Engineer: The target is a bacterial ferredoxin family protein, possibly just one domain of it. Its sequence is: MTARKVPRERIPWHPSVEIAKCTGCRVCYEFCQHGVYEWDETAGRPVVARPLNCLVGCSGCQPRCPAGAVSFPDVAEIAALIREIRRELTEGDQAANSRPNRRA

The starting design is a 90-residue minibinder: GFDINYVKKLLRKIKNLPGNKETQFKLAQKIFEEFQDQAIKEIKALEKKLKKSSDSKDKKKIKKEIKKIKDMVQKVHKFAQDIMIDILEQ

Folding the sequences together gives this model.
């Protein structure tokens, strides 16, 4: 199988911050080395400003949140999505290599 | 020091293990996070040395080392991301 890589931008792996739990401690913002967060000074809370900068599989900011406000997607759901994207890419490649169906 | 080749080799071995892909993903995630934790500790130690330094030549050397570690971390993170996507795709 000739495989194009599943595009990172189609994989929704990034933190979510439950604002009701957030205490405004800045820990997630200061921990992240990939620029996923910005700090909203007016609201006193993080903003997930660049979710695609988050690396698939990285969740290091989650255990560092003392309020338990940071969560990540369910792994099984992400896996199902990745496989669905793979199927779409494979079917798209197969359709591109086939002549259009003529009407009978 | 970090041996990024060792970390990459370990991640490749995990990808090729038979069995439950979610267990493989969690193991790869743990290895990646341990590497990330060690890199952050080293960067923080260098940042403390940088604050205490009064010599501009010494400061430049410390800044170069911090950048070298950050660049190395970025390469490992991109590699680890590809491995984790491959595991979930299985």
């Amino acid at each position: 199988m000739t495989a194009r890589k599943v595009p990172r931008e189609r994989i929704p792996w990034h933190p979510s911050v439950e604002i009701a739990k957030c205490t405004g401690c800045r820990v997630c913002y200061e921990f992240c080395q990939h620029g996923v967060y910005e700090w909203d000074e007016t609201a006193g809370r993080p903003v997930v400003a660049r979710p695609l900068n988050c690396l698939v599989g990285c969740s290091g900011c989650q255990p560092r949140c003392p309020a338990g406000a940071v969560s990540f997607p369910d792994v099984a759901e992400i896996a199902a999505l990745i496989r669905e994207i793979r199927r779409e890419l494979t079917e798209g490649d197969q359709a591109a290599n086939s002549r259009p169906n003529r009407r009978a | 020091g970090f041996d990024i080749n060792y970390v990459k080799k370990l991640l490749r071995k995990i990808k090729n293990l038979p069995g439950n892909k979610e267990t493989q993903f969690k193991l790869a995630q743990k290895i990646f996070e341990e590497f990330q934790d060690q890199a952050i500790k080293e960067i923080k130690a260098l940042e403390k040395k940088l604050k205490k330094s009064s010599d501009s030549k010494d400061k430049k050397k410390i800044k170069k080392e911090i950048k070298k570690i950050k660049d190395m971390v970025q390469k490992v993170h991109k590699f680890a991301q590809d491995i984790m996507i491959d595991i979930l795709e299985q």

What site does it occupy?

Analyst: The site centres on target loop residues Leu55 to Gly60. Phe31, His34 and Arg64 lie to one side, and a helix bearing Val75, Ile82 and Arg86 to the other. The binder covers it with its second and third helices. All structures and outcomes here are computed predictions, not measurements.

Engineer: The best design so far serves as the template for each trial. What happens with p.Gln29Asn, p.Glu33Tyr and p.Asp37Glu in helix 2?

Analyst: The result is a poorer predicted binder, so the template stays. Binder Gln29 hydrogen-bonds to target Ser59 and the Gly57 backbone, which the shorter asparagine hardly reaches. Tyr33 trades a bond to target Ser59 for one to Arg64 and contact with Phe31 and Gly60, while Glu37 keeps the Arg64 salt bridge. The lost loop bonds may be the cost.

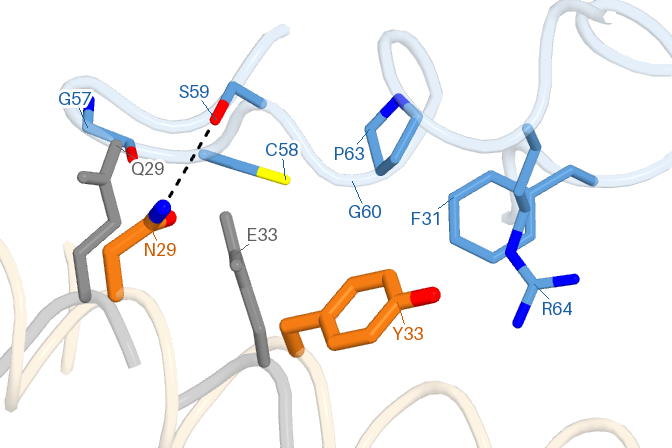
Mutations p.Glu33Tyr and p.Gln29Asn are shown near target Phe31, Gly57 and Ser59, with old side chains gray, new ones orange and target residues blue. These views use one predicted model apiece and draw its polar contacts as dashes; only those that persist from model to model count as bonds in the text.

Engineer: What about p.Glu22Asp and p.Phe32Val in helix 2, with p.Glu89Asp in helix 3?

Analyst: Predicted binding is about the same, and none is kept. Binder position 22 gives up a marginal contact with target Ala76. Val32 still meets target Leu55, though no longer Cys58, and Asp89 preserves the salt bridge to target Arg86.

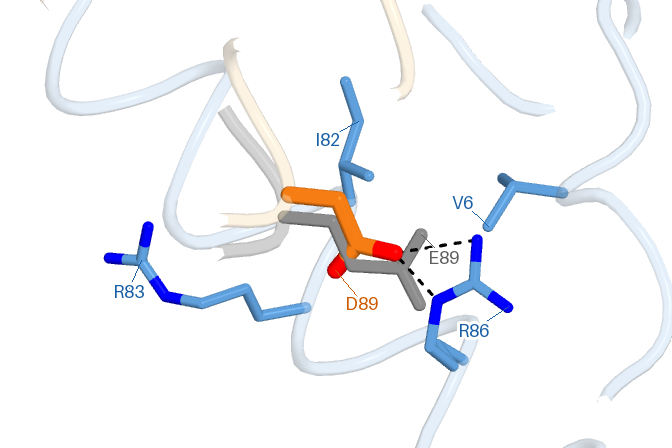
Mutation p.Glu89Asp is shown beside target Ile82 and Arg86.

Engineer: And p.Glu22Asp with p.Gln74Asn and p.Glu89Pro, both in helix 3?

Analyst: That is a large predicted loss. The contacts hardly explain it: Asn74 keeps the hydrogen bond to target His34, and Pro89 loses the salt bridge to target Arg86, but binder Asp86 forms one instead. Proline may disturb the end of the helix, though its effect is not isolated.

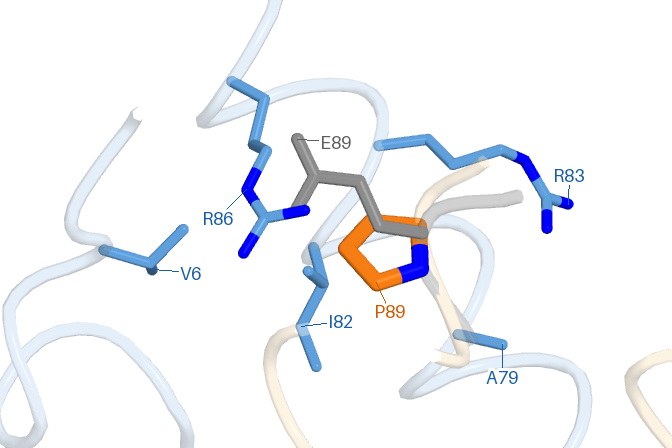
Mutation p.Glu89Pro is shown with target Ile82, Arg83 and Arg86.

Engineer: How do p.Gln81Tyr, p.Met84Phe and p.Leu88Ile fare in helix 3?

Analyst: The modelled interaction gets much weaker. Binder Gln81 hydrogen-bonds to target Arg8 and the Val56 backbone, whereas tyrosine only rests against Val56. Binder Ile85 also loses target Ile11 and Val56. Phe84 and Ile88 retain their predecessors' contacts, so the bulky tyrosine is the likeliest cause.

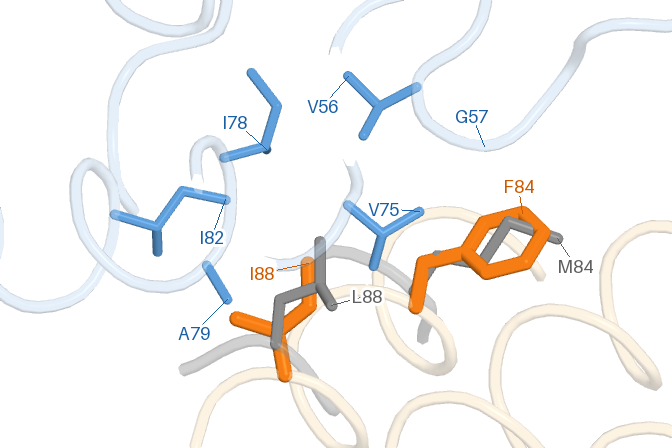
Mutations p.Leu88Ile and p.Met84Phe appear with target Val56, Gly57, Ala79 and Ile82.

Engineer: What does p.Ile40Val do alone, in helix 2?

Analyst: It leaves predicted binding essentially unchanged and is not adopted. Both hydrophobic side chains lie against target Phe31, so isoleucine's extra carbon appears to add little.

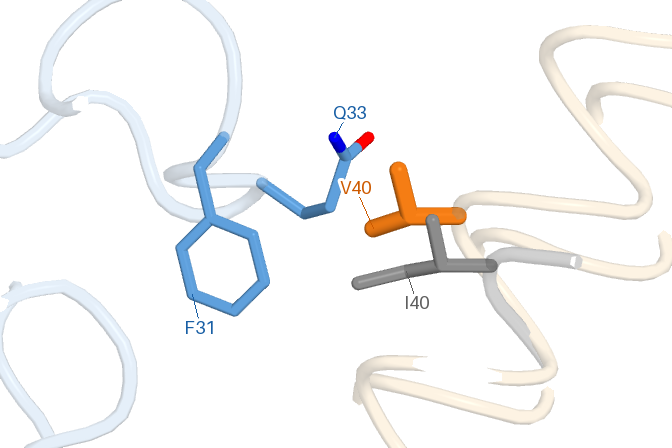
Mutation p.Ile40Val is shown near target Phe31 and Gln33.

Engineer: What comes of p.Phe32Tyr and p.Ile40His, with p.His77Glu in helix 3?

Analyst: This is a better predicted binder and becomes the template. His40 keeps the contact with target Phe31 and also reaches Arg64. Glu77, like the histidine, hydrogen-bonds to target His34 and touches Leu55. Tyr32 holds target Cys58 but lets go of Leu55. Elsewhere, binder Asp86 gains a salt bridge to target Lys5. No single mutation can take the credit.

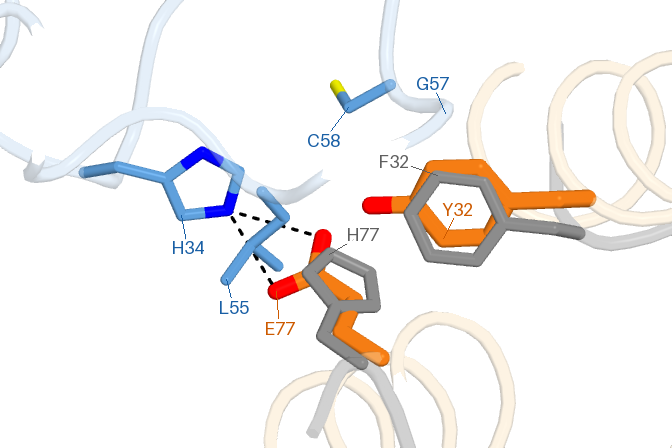
Mutations p.His77Glu and p.Phe32Tyr appear with target His34, Leu55 and Cys58.

Engineer: What if p.Glu77Lys reverses that new charge?

Analyst: It brings a predicted gain, and Lys77 joins the template. Lysine gives up the hydrogen bond to target His34 but still lies along His34 and Leu55, and it bonds to the Asn53 backbone. Binder Tyr32 now bonds to target His34 and touches Leu55. Lysine's length and terminal amine plausibly suit a backbone carbonyl while freeing the histidine for tyrosine.

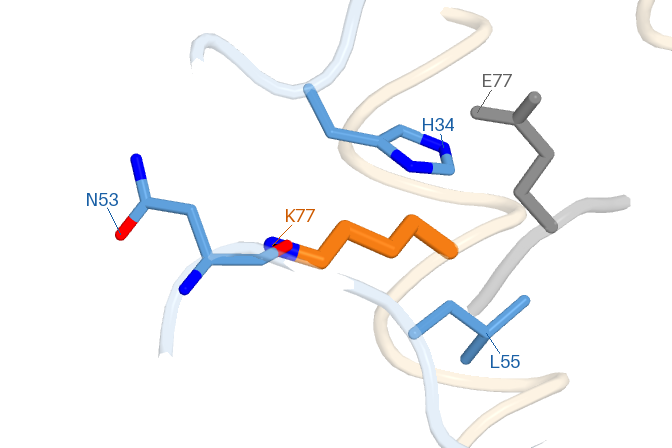
Mutation p.Glu77Lys is shown among target His34, Asn53 and Leu55.

Engineer: And p.His40Tyr?

Analyst: The modelled interaction holds about level, so His40 stays. Tyrosine keeps the contact with target Phe31 and extends to Glu30, but the added surface brings no evident benefit.

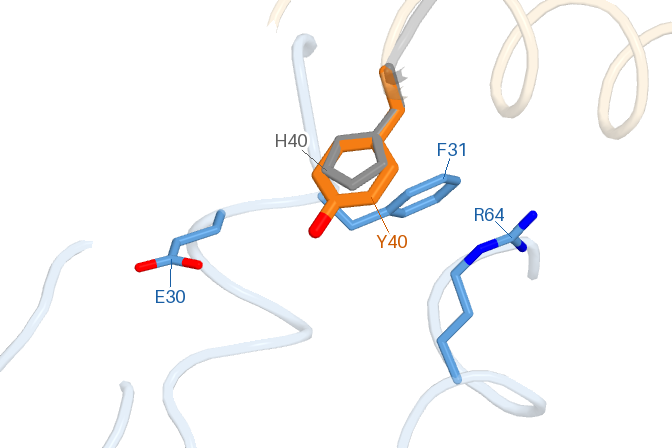
Mutation p.His40Tyr is shown with target Glu30, Phe31 and Arg64.

Engineer: How about p.Phe25Ala, p.Tyr32Ile and p.Asp37Asn, all in helix 2?

Analyst: That design is predicted to bind far worse. Alanine cannot cover target Gly57 and Val75 as the Phe25 ring does. Ile32 keeps target Leu55 but loses His34, and neutral Asn37 forfeits the salt bridge to target Arg64. Any of these losses could contribute.

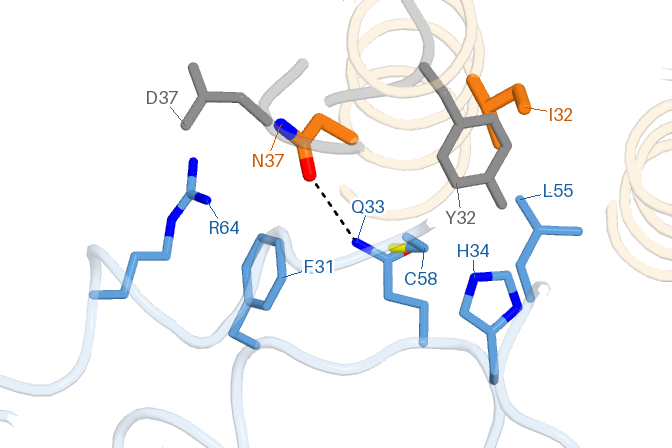
Mutations p.Tyr32Ile and p.Asp37Asn appear with target His34, Leu55 and Arg64.

Engineer: Further along helix 2, what does p.Ile43Leu do?

Analyst: There is no appreciable predicted change, and the template stands. Either isomer sits against target Gln33, suggesting that branching matters little here.

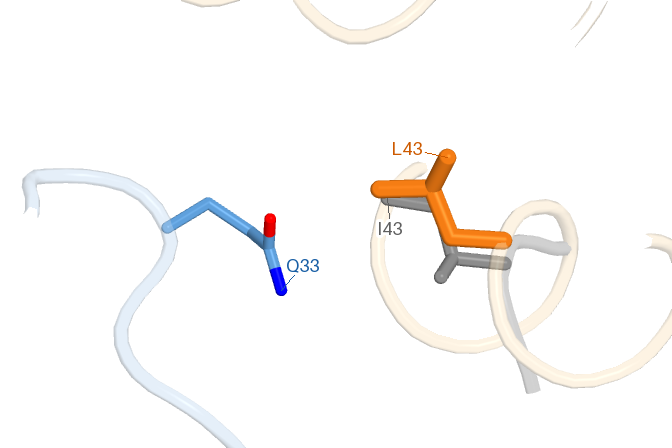
Mutation p.Ile43Leu is shown beside target Gln33.

Engineer: What about p.Tyr32Phe, p.Asp37Gln and p.His40Tyr?

Analyst: They give a large predicted loss. Phe32 still touches target His34 but lacks the hydroxyl to bond with it. Gln37 replaces the salt bridge to target Arg64 with a neutral hydrogen bond. Since p.His40Tyr alone makes little difference, the missing hydroxyl, the missing charge or both are probably responsible.

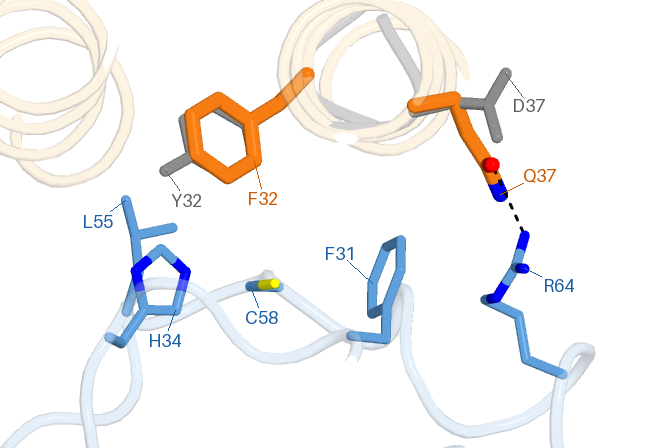
Mutations p.Tyr32Phe and p.Asp37Gln appear with target Phe31, His34 and Arg64.

Engineer: And p.Gln29Tyr and p.Tyr32Ile, with p.Lys70Gln in helix 3?

Analyst: This is a much poorer predicted binder, and it sits differently on the target. Tyr29 contacts target Cys58 and Gly60 instead of bonding to the Gly57 backbone. Ile32 loses target His34, and Gln70 loses a faint contact with target Gln33. The bridge from binder Asp37 to target Arg64 also breaks. A ring at position 29 may be too bulky for the loop.

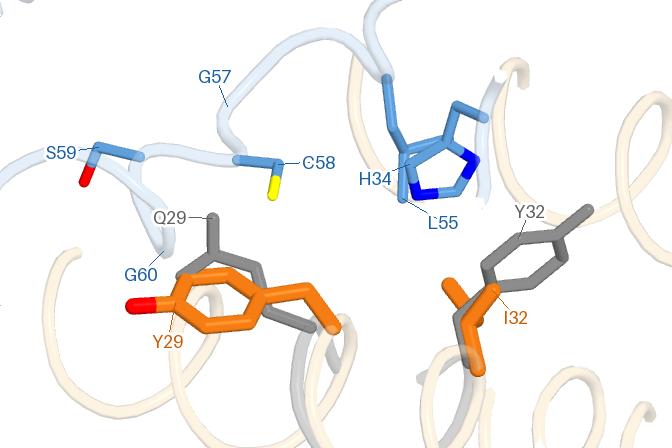
Mutations p.Gln29Tyr and p.Tyr32Ile appear near target His34, Gly57 and Cys58, with the old binder overlaid on the new pose.

Engineer: In helix 3, what follows from p.Val73Leu, p.Leu88Ser and p.Glu89Tyr?

Analyst: The modelled interaction weakens sharply. Leu73 makes fuller contact with target Gln33, and Tyr89 exchanges the salt bridge to target Arg86 for a bond to the Val6 backbone. Ser88 still meets target Ala79 and Ile82, so the contacts offer no clear explanation. A small polar residue may cover that hydrophobic patch less well than leucine.

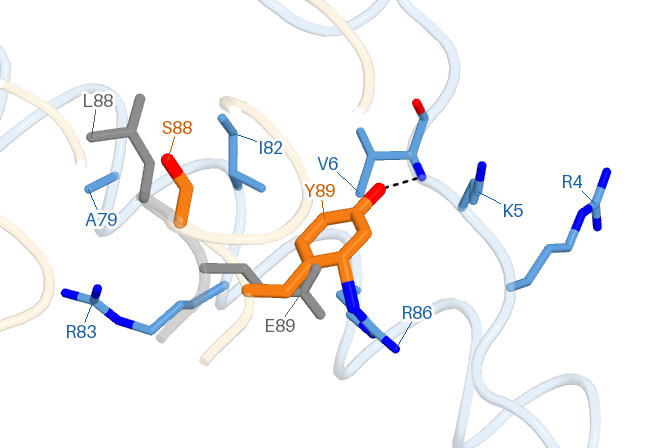
Mutations p.Glu89Tyr and p.Leu88Ser appear with target Val6, Ala79, Ile82 and Arg86.

Engineer: What about p.Glu33His and p.Ala39Met in helix 2, with p.Met84Phe?

Analyst: The design is predicted to bind better, and all three enter the template. Where glutamate bonds to target Ser59 and touches Gly60, His33 lies against both and hydrogen-bonds to their backbones. Phe84 spreads across target Leu55, Val56 and Gly57, where methionine meets only Val56. Binder position 39 has no stable contact before or after. Closer coverage of the loop probably helps, though the mutations are not separated.

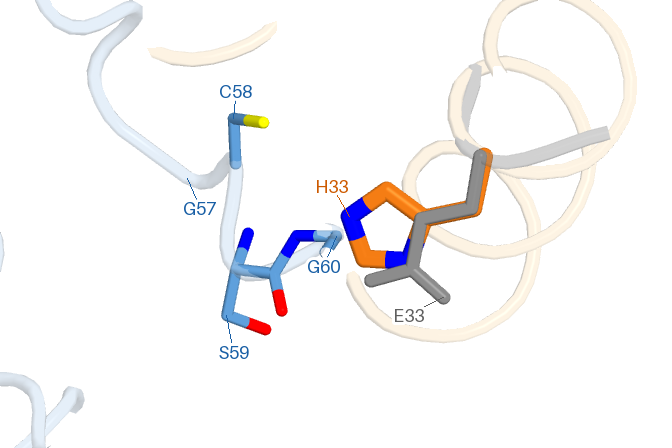
Mutation p.Glu33His is shown against target Ser59 and Gly60.

Engineer: How do p.Gln74Asn, p.Gln81Ile and p.Glu89Gln compare with that template?

Analyst: They produce a predicted loss. The shorter Asn74 drops a hydrogen bond to the backbone of target Gln33. Ile81 touches target Arg8 and Leu55 but cannot make glutamine's bond to the Val56 backbone. Gln89 stays against target Arg86 without a salt bridge. The lost backbone bonds are plausible causes.

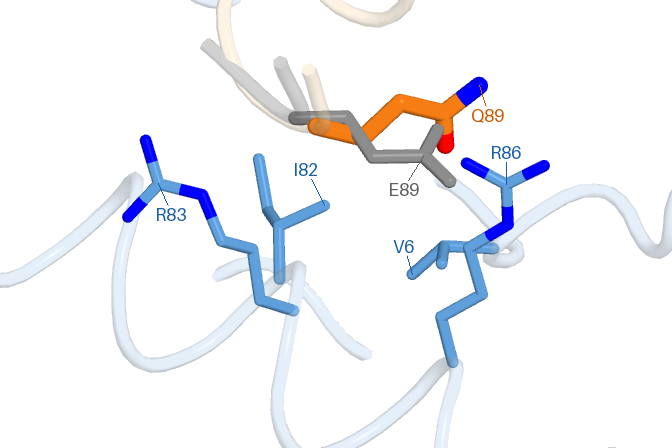
Mutation p.Glu89Gln is shown near target Ile82 and Arg86.

Engineer: And p.Gln29Ile and p.Tyr32Asn, with p.Ile85Met in helix 3?

Analyst: Predicted binding is far worse. Ile29 touches target Cys58 but loses the bonds to Gly57 and Ser59, while Asn32 only grazes target His34 and Leu55. Met85 keeps target Val56 and swaps Ile11 for Ile82. The damage probably lies mostly in helix 2, where both hydrogen bonds and ring contacts disappear.

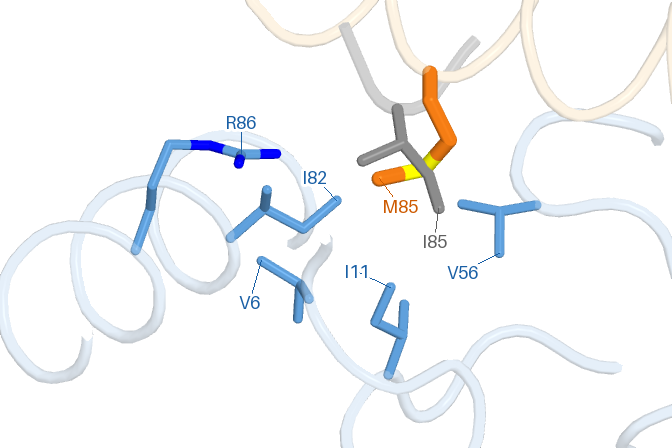
Mutation p.Ile85Met is shown among target Ile11, Val56 and Ile82.

Engineer: What happens with p.Lys41Val in helix 2, plus p.Ala80Ser and p.Glu89Ala in helix 3?

Analyst: The design is a comparable predicted binder and is not carried forward. Binder position 41 has no lasting target contact either way, and Ser80 meets target Leu55 as alanine does. Ala89 loses the salt bridge to target Arg86, which suggests that bridge is dispensable.

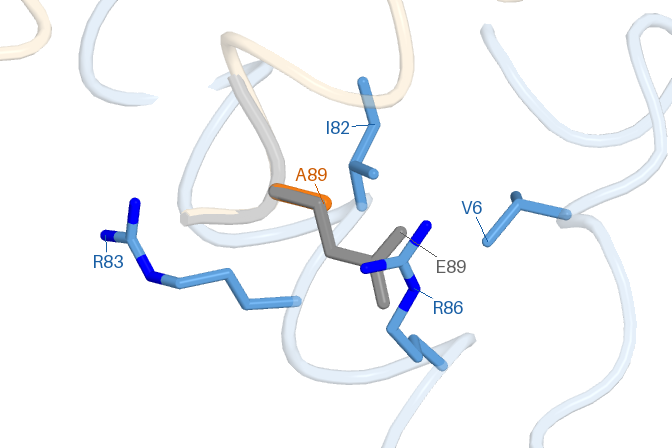
Mutation p.Glu89Ala is shown with target Ile82, Arg83 and Arg86.

Engineer: What about p.Gln36Arg in helix 2, with p.Lys77Ser and p.Glu89Pro?

Analyst: The modelled interaction gets weaker. Arg36 stays against target Phe31 and adds a bond to its backbone. Ser77 bonds to target His34 instead of the Asn53 backbone, and binder Tyr32 loses its hold on His34. Pro89 touches target Arg86 without bridging to it. Either the rearrangement around His34 or proline in the helix could account for the result.

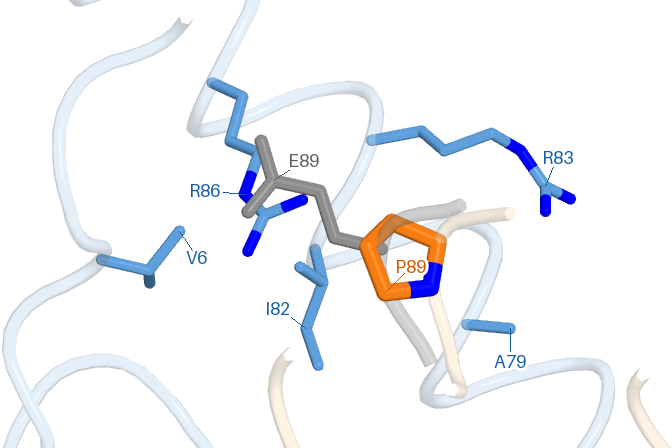
Mutation p.Glu89Pro is shown beside target Ile82 and Arg86.

Engineer: And p.Glu89Ala by itself?

Analyst: Predicted binding scarcely moves, so the template keeps Glu89. Alanine gives up the contact with target Ile82 and the Arg86 salt bridge, bonding to Arg86 through its own backbone instead. The glutamate side chain thus appears to contribute little, perhaps because water competes for its charge.

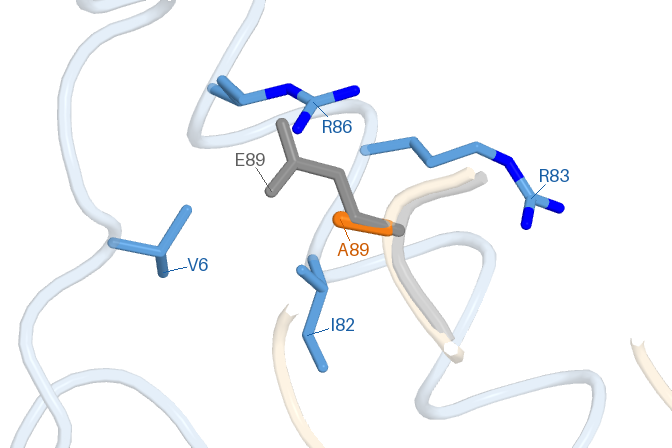
Mutation p.Glu89Ala appears near target Val6, Ile82 and Arg86.

Engineer: Which design is best overall?

Analyst: The one carrying p.Phe32Tyr, p.Glu33His, p.Ala39Met, p.Ile40His, p.His77Lys and p.Met84Phe. It is a far better predicted binder than the start, and its interface is modelled with confidence. Its sequence is: GFDINYVKKLLRKIKNLPGNKETQFKLAQKIYHEFQDQMHKEIKALEKKLKKSSDSKDKKKIKKEIKKIKDMVQKVKKFAQDIFIDILEQ

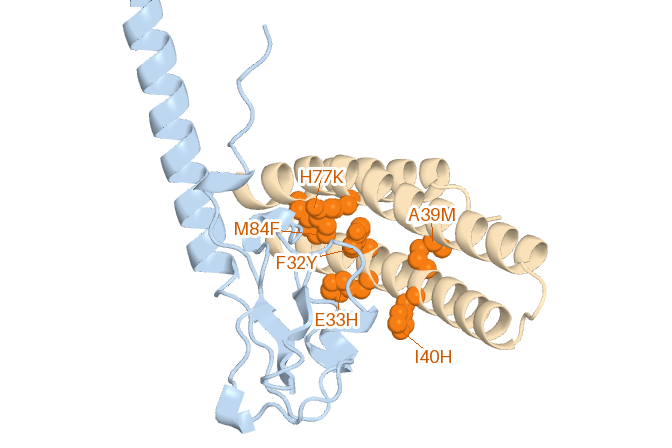
The whole final complex shows the target in pale blue, the binder in pale orange and side chains that differ from the start as orange spheres.

Engineer: What does this target want from a binder, then?

Analyst: The predictions favor side chains that hydrogen-bond to the backbone of its loops. Binder Gln29 reaches target Gly57, His33 reaches Ser59 and Gly60, Gln74 reaches Gln33, Lys77 reaches Asn53, and Gln81 reaches Val56. They also favor a tyrosine at binder position 32 to bond with target His34, and an acid at 37 to pair with target Arg64. Only lysine over glutamate at 77 is an isolated gain; the other preferences are inferred from combined mutations.

Around those bonds, the models favor hydrophobic cover: binder Phe25 on target Gly57 and Val75, Phe84 across Leu55 to Gly57, Ile85 on Ile11 and Val56, and Leu88 on Ala79 and Ile82. Binder positions 40 and 43 tolerate the single swaps tried, and 89 accepts alanine.

The changes to avoid are those that accompany predicted losses: replacing the binder's glutamines at 29, 74 or 81, neutralizing Asp37, removing Tyr32 once it bonds to target His34, shrinking Phe25, Lys77 or Leu88, and putting proline at 89.